Mutations in a nanobody modelled against an EthD domain-containing protein

A loop tyrosine, its backbone open to hydrogen bonding, marks the site considered here on an EthD domain-containing protein from Bacteroidota. Beside it lies a helical surface bearing phenylalanines, a leucine and a histidine. All structures and outcomes below come from computation, and no affinity has been measured.

Target sequence: MIKFTFLVQKLPGMSLDEFVDYHKNKHAPLFCSIPETELYVRKYVVNHPIVAEGFPKPIYDAVVEISFDSFEDFNTFFSSENYLTKVHPDEPNFFDTSNYIAMANNETVVKAGA

Starting nanobody (VHH) sequence: QVQLVESGGGLVQAGDSLTLSCAASGRTDSIKVMGWFRQHPGKEREFVASIIWSNGYTYYADSVKGRFTISRDDVKNMVYLQMNSLKPEDTAVYYCAASLFVPGIESPNNFAYWGQGTQVTVSS

Folding the sequences together gives this model.
Amino acid sequence: MIKFTFLVQKLPGMSLDEFVDYHKNKHAPLFCSIPETELYVRKYVVNHPIVAEGFPKPIYDAVVEISFDSFEDFNTFFSSENYLTKVHPDEPNFFDTSNYIAMANNETVVKAGA
Amino acid sequence: QVQLVESGGGLVQAGDSLTLSCAASGRTDSIKVMGWFRQHPGKEREFVASIIWSNGYTYYADSVKGRFTISRDDVKNMVYLQMNSLKPEDTAVYYCAASLFVPGIESPNNFAYWGQGTQVTVSS
Repeated sequence: MIKFTFLVQKLPGMSLDEFVDYHKNKHAPLFCSIPETELYVRKYVVNHPIVAEGFPKPIYDAVVEISFDSFEDFNTFFSSENYLTKVHPDEPNFFDTSNYIAMANNETVVKAGA
Repeated sequence: QVQLVESGGGLVQAGDSLTLSCAASGRTDSIKVMGWFRQHPGKEREFVASIIWSNGYTYYADSVKGRFTISRDDVKNMVYLQMNSLKPEDTAVYYCAASLFVPGIESPNNFAYWGQGTQVTVSS
């Protein structure tokens, strides 16, 4: 299983609250609405960094984690017609698509959750 | 192991047209996306246009939409940028880029392969 991490910044003219709301209530449900999500996506987690006392100000406004069984499944999902015509066009409505970062990760579970 | 070579840049007048070409060689069967980026003097590279190799879907920056057209020849492993109605603001070094995966097609951070760049200068 391969985890892909996406680091994104909100649109400059959008407040953080507006960005979080759009991501959680518009984009994430849209992402889950296409058949390919059921076929290929094994886990989909959206993290919104917070301003916490004693921590540096977050550089990114969201950290998205999407897991697939393989690179082939990852590429098949993101090349699919439903993703490209329904999900991808929604991305510029809430985040800066010109500056986001994608990376692939091998995940090692050192201590399982409770 | 993908090499990209741009051609077709030059000096033109405002309102003119110009076509840029990019030839891909090496392990081209792994390419998922090809695109064009540009760099204005003293600025970061910015997205111009991209094309998904498998289905031909195209994407454009708002600043060039309606004026520029990206196209491909998958037999020759070529990608083209037809630039119409050129403006002085379009003056930049234009780079061809390739990615082995689709997400981030508008971000230069997600392209692993780059050409050397070709200068386009639009005089007023």

Numbering runs sequentially along each chain and follows no antibody scheme. Initially, the binder's CDR2 rests on target Leu84, Thr85 and His88, while CDR3 covers target Phe6, Phe74 and Phe78 and follows the target chain from Thr97 through Tyr100 to Ala102. Each design is made from the running best, and its mutations are carried forward only if it scores higher.

Y57L leaves predicted binding essentially unchanged. Tyr57 in CDR2 lies against target Leu84 and Thr85, whereas leucine reaches only Leu84, which suggests that the Thr85 contact contributes little. The starting sequence remains the running best.

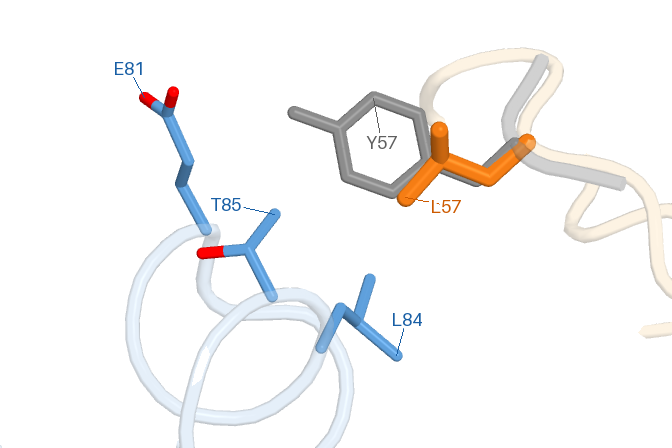
Y57L is shown with the old side chain in gray, the new one in orange, and target Glu81, Leu84 and Thr85 in blue. The close-ups each come from a single predicted structure, whose polar contacts are dashed; the description keeps to bonds found in a majority of the models.

F101E with I105L, both in CDR3, scores far below the running best. Binder Phe101 and Ile105 originally contact target Phe74 and His88, respectively, but the mutant cannot be placed reliably. A charge beside an aromatic surface may be costly, although this design does not separate the two mutations.

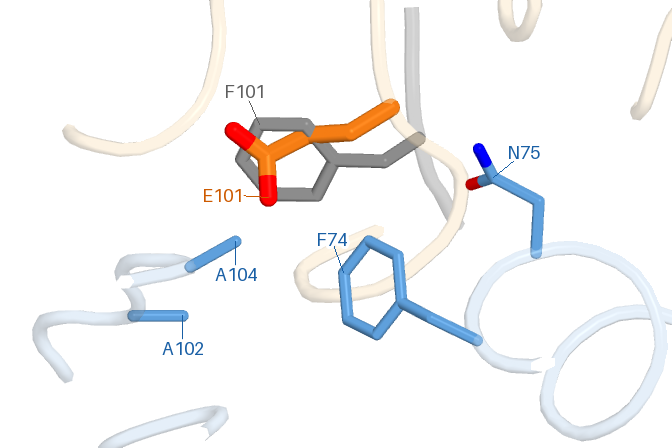
F101E is shown with target Phe74, Asn75, Ala102 and Ala104.

Y59K improves the modelled interface and is carried forward. Tyr59 in CDR2 rests against target His88, which the lysine only grazes, and binder Ile105 also loses its packing there. However, binder Asn55 gains a hydrogen bond to the target Ser79 backbone, and binder Val102 now meets target Asn75 through packing and a backbone hydrogen bond. The benefit may therefore come from a shift in how the loops sit.

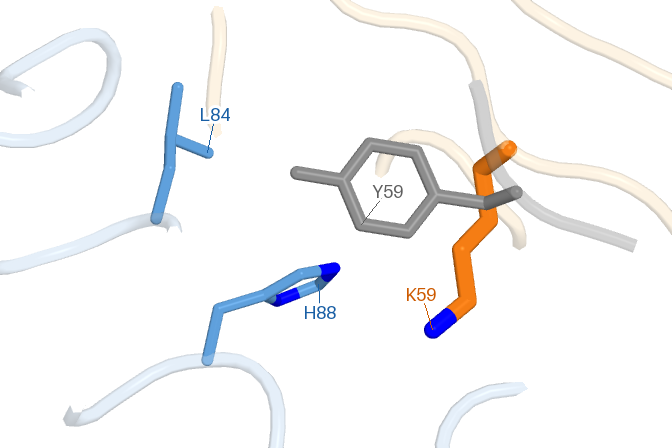
Y59K is shown with target Leu84 and His88.

F101T is predicted to be harmless but brings no gain and is not kept. Binder Phe101 now touches target Phe71 and Phe74, and threonine retains only Phe74. Binder Ser107 and Asn109 also lose contacts with target Asn99. An aromatic ring thus appears dispensable at this CDR3 position.

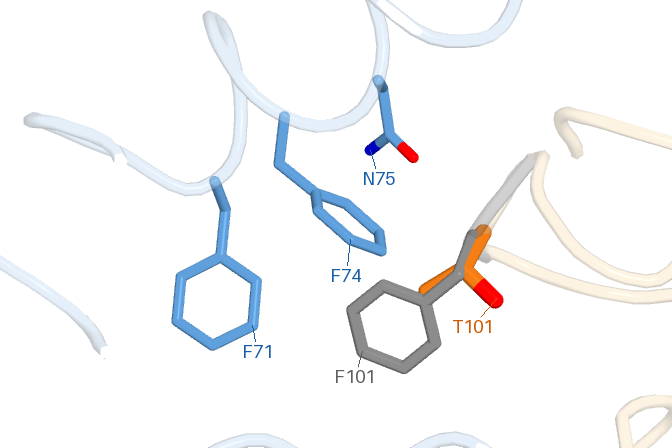
F101T is shown with target Phe71, Phe74 and Asn75.

With S54F and F101R together, predicted binding is greatly reduced. Beforehand, Ser54 in CDR2 skims target Ser79 and binder Phe101 lies on target Phe71 and Phe74; afterwards, the model finds no dependable arrangement. Either added bulk in CDR2 or a charge against the phenylalanines could be responsible.

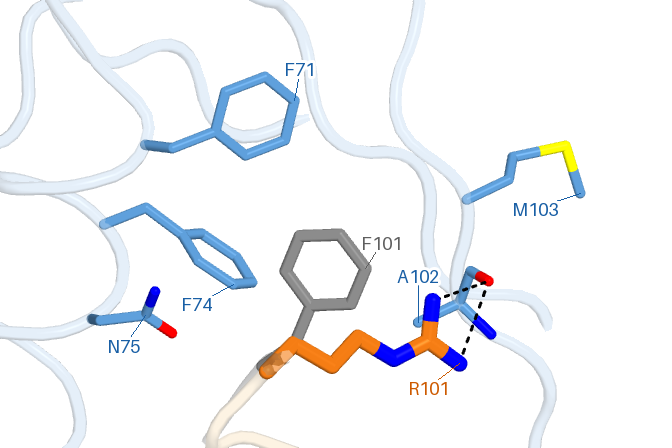
F101R is shown with target Phe71, Phe74, Asn75, Ala102 and Met103.

The design carrying Y57M and V102I scores below the running best. Methionine keeps the tyrosine's contact with target Leu84 but not its current one with His88. Isoleucine stays on target Phe78 and Ser79 but gives up the valine's packing and backbone hydrogen bond with Asn75. The bond from binder Asn55 to target Ser79 also disappears, so the pair undoes contacts that arrived with Y59K, which may explain the decline.

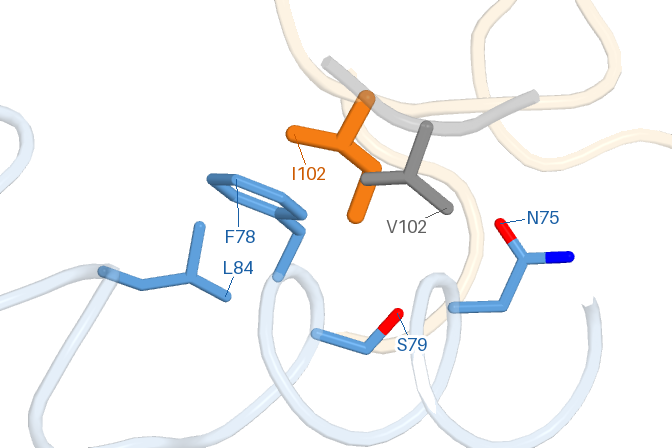
V102I is shown with target Asn75, Phe78, Ser79 and Leu84.

S107N is predicted to boost binding and joins the running best. Like serine, this CDR3 asparagine contacts target Ser98 and Asn99 and bonds to the Tyr100 backbone, but it also packs against Tyr100. Binder Asn109 and Asn110 exchange earlier hydrogen bonds for new ones to that tyrosine, and binder Lys59 gains one to target His88. The longer polar side chain seems to fit the target loop more closely.

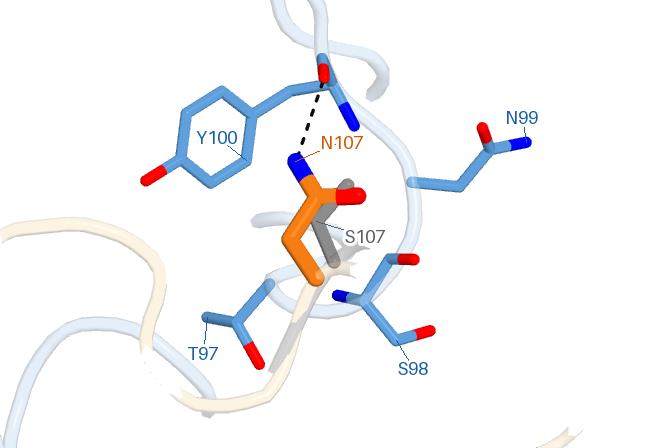
S107N is shown with target Thr97, Ser98, Asn99 and Tyr100.

With E106F, the modelled interface deteriorates sharply. Glu106 in CDR3 forms a hydrogen bond with target Thr97. Phenylalanine touches both Thr97 and His88 but cannot supply that bond, and the bonds just gained by binder Lys59, Asn109 and Asn110 vanish. Extra nonpolar contact appears to be a poor substitute for this polar network.

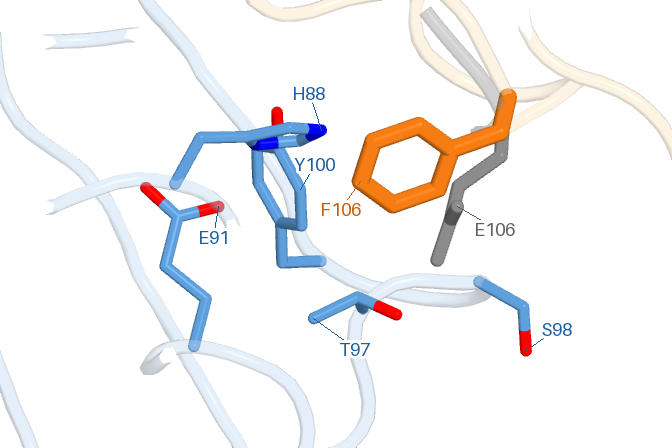
E106F is shown with target His88, Glu91, Thr97, Ser98 and Tyr100.

V102P is predicted to be very harmful. Proline at this CDR3 position still contacts target Asn75, Phe78 and Ser79, but the valine's backbone hydrogen bond to Asn75 is gone. Proline lacks an amide hydrogen and restricts the backbone, and either property could account for the loss.

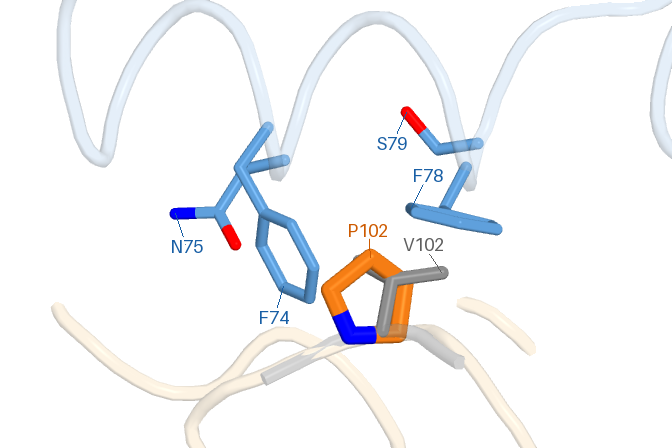
V102P is shown with target Phe74, Asn75, Phe78 and Ser79.

F101I scores above the running best and replaces it. The binder's new isoleucine keeps the contact with target Phe74 and drops the one with Phe71. A compact, branched hydrophobic group may suit this spot better than a ring or the more polar threonine, but the contacts alone do not explain the gain.

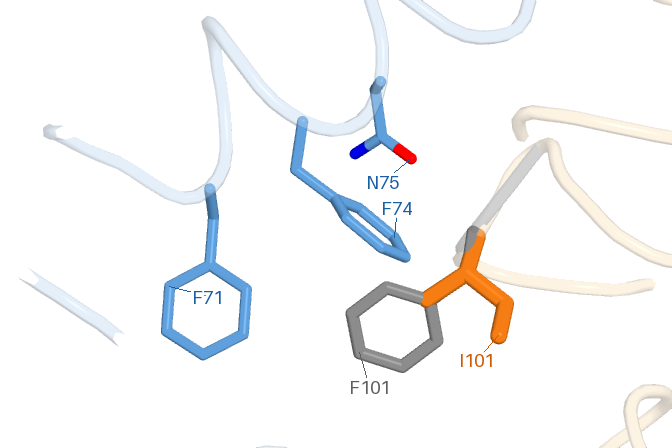
F101I is shown with target Phe71, Phe74 and Asn75.

I52L is predicted to diminish binding. Ile52 in CDR2 leans on target Leu84, whereas leucine meets Ser79 instead. Moving the side-chain branch trades a hydrophobic partner for a polar one, which is plausibly a poorer match.

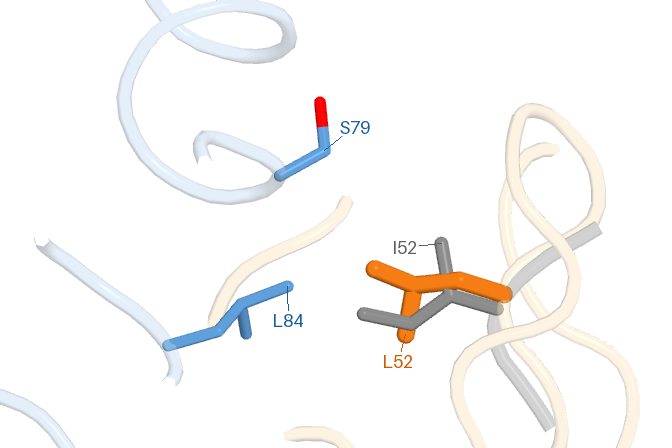
I52L is shown with target Ser79 and Leu84.

G104Q scores far below the running best. Gly104 in CDR3 bonds through its backbone to target Tyr100, and glutamine replaces that bond with simple packing. The close approach of the two chains may require a residue with no side chain.

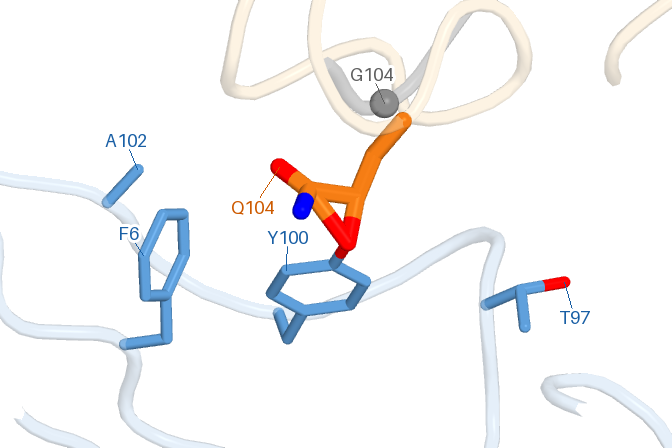
G104Q is shown with target Phe6, Thr97, Tyr100 and Ala102.

When N55S is combined with N109L, predicted binding is reduced. In CDR2, the hydrogen bond from Asn55 to the target Ser79 backbone gives way to a faint contact with Leu84. In CDR3, Asn109 bonds to target Asn99 and the Tyr100 backbone, whereas leucine merely brushes that stretch. Both mutations remove hydrogen bonds, so neither can be singled out.

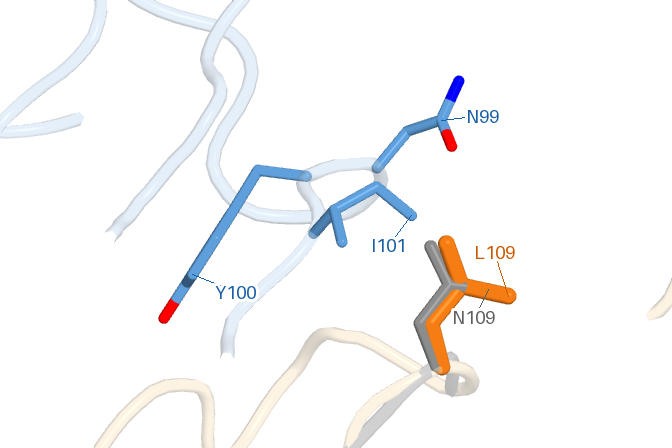
N109L is shown with target Asn99, Tyr100 and Ile101.

V102P, now on the binder that carries Ile101, again scores far below the running best. Proline contacts target Phe74, Asn75 and Phe78, but the backbone hydrogen bond to Asn75 is lost, as is the packing of binder Lys32 against that residue. The repetition supports a role for the backbone at binder position 102.

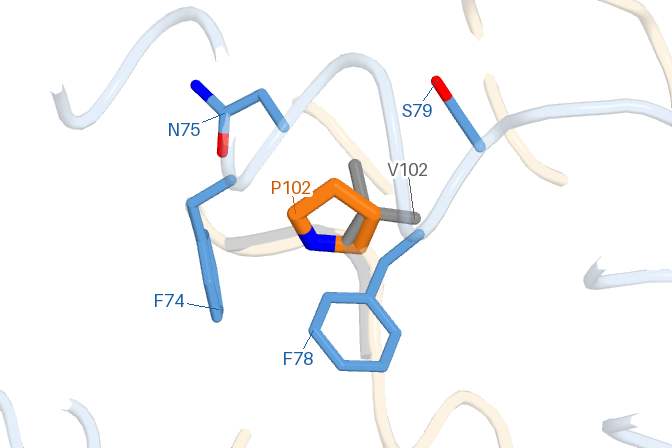
V102P is shown beside target Phe74, Asn75, Phe78 and Ser79.

S54T with N107S is predicted to be harmful. Binder Thr54 lacks even the serine's marginal contact with target Ser79. Restoring binder Ser107 preserves the bond to the target Tyr100 backbone but removes the packing there, and the bonds that binder Lys59, Asn109 and Asn110 gained with S107N are lost. Given that earlier result, the reversion is the likelier cause, though S54T may contribute.

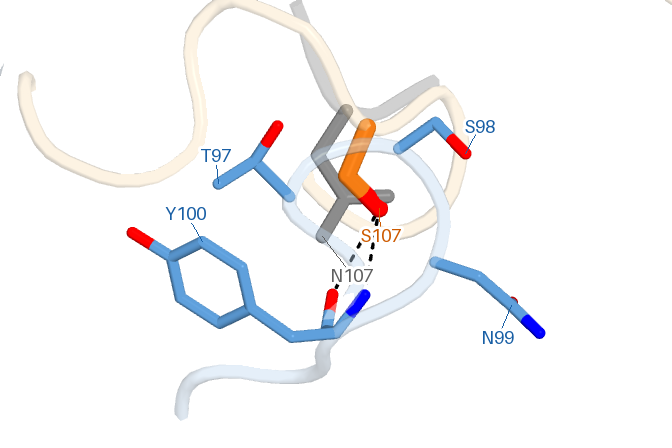
N107S is shown with target Thr97, Ser98, Asn99 and Tyr100.

With I101P and N110I, the modelled interface deteriorates severely. Binder Ile101 sits against target Phe74, while proline hardly reaches Phe74 or Asn75. Binder Asn110 bonds to target Tyr100, while isoleucine only grazes Ala102. Lost packing and a constrained CDR3 backbone are plausible causes, but the two mutations are not separated here.

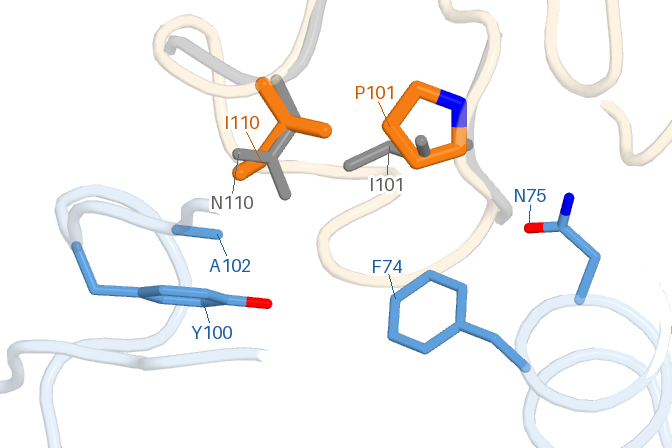
I101P and N110I are shown with target Phe74, Asn75, Tyr100 and Ala102.

Y57R scores below the running best. Arginine keeps the contact with target Leu84 and forms a salt bridge with Glu81, but loses the tyrosine's contact with His88. The new charge pair may not repay the cost of placing a charged group against the leucine.

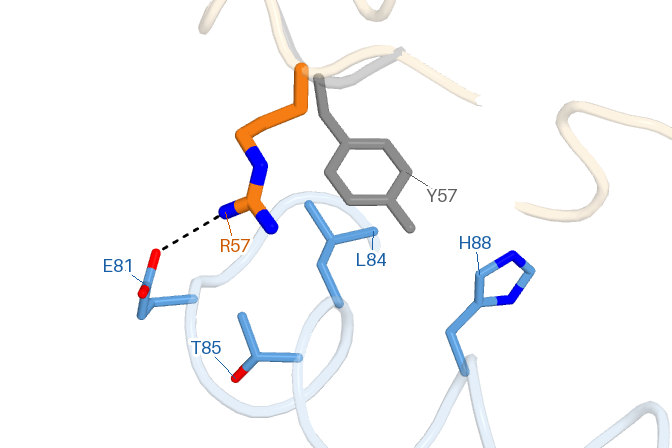
Y57R is shown with target Glu81, Leu84, Thr85 and His88.

With I105L and N110V, predicted binding is improved, and both CDR3 mutations are kept. Binder residue 105 stays at the fringe of target His88, and valine exchanges the Asn110 hydrogen bond to target Tyr100 for a light touch on Ala102. Binder Ile52 gains packing against target Ser79. These contacts do not readily explain the improvement, and neither mutation can be credited alone.

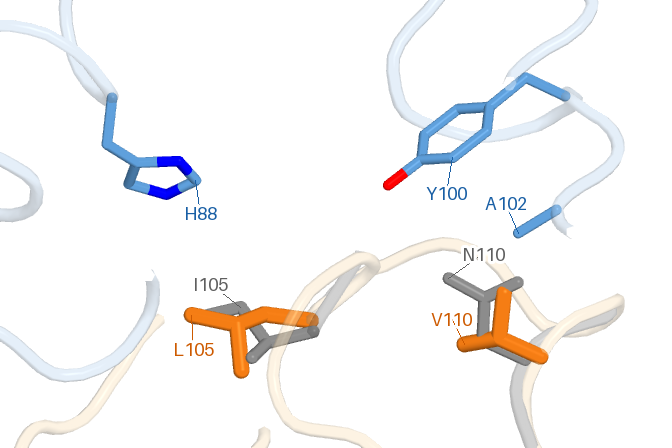
N110V and I105L are shown with target His88, Tyr100 and Ala102.

The best design overall carries Y59K, F101I, I105L, S107N and N110V. It scores far above the starting nanobody, and its interface is predicted with confidence.

Final sequence: QVQLVESGGGLVQAGDSLTLSCAASGRTDSIKVMGWFRQHPGKEREFVASIIWSNGYTKYADSVKGRFTISRDDVKNMVYLQMNSLKPEDTAVYYCAASLIVPGLENPNVFAYWGQGTQVTVSS

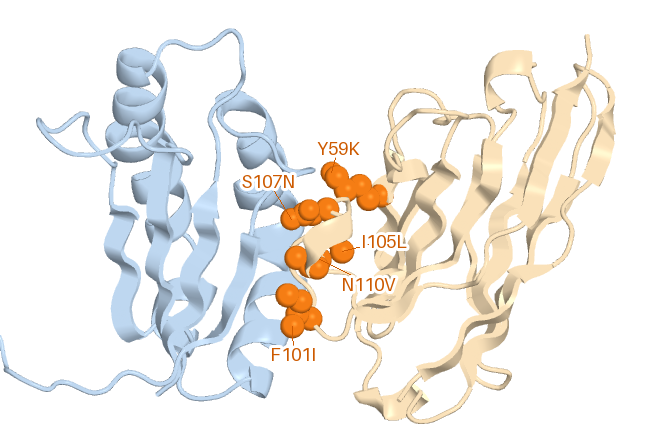
The final complex is shown with the target in pale blue, the binder in pale orange, and side chains that differ from the start as orange spheres.

Against this target, the predictions favor a CDR3 that is hydrophobic over the helices and polar along the loop. Binder Ile101, Val102 and Pro103 cover target Phe74 and Phe78, while the backbones of binder Val102 and Gly104 bond to target Asn75 and Tyr100, respectively. Binder Glu106, Asn107 and Asn109 supply hydrogen bonds to target Thr97, Asn99 and Tyr100. In CDR2, the favored arrangement places Ile52 and an uncharged, bulky residue 57 on target Leu84, with Asn55 and Lys59 bonding to target Ser79 and His88. Leucine at binder position 105 and valine at 110 are favored as a pair, despite making little contact.

The predictions argue most strongly against proline at binder position 102, glutamine in place of Gly104 and an aromatic ring in place of Glu106, each of which retains or adds packing while losing a hydrogen bond. Leucine at 52 and arginine at 57 are also disfavored. Charge or proline at binder position 101 is probably best avoided too, although that evidence comes only from paired mutations.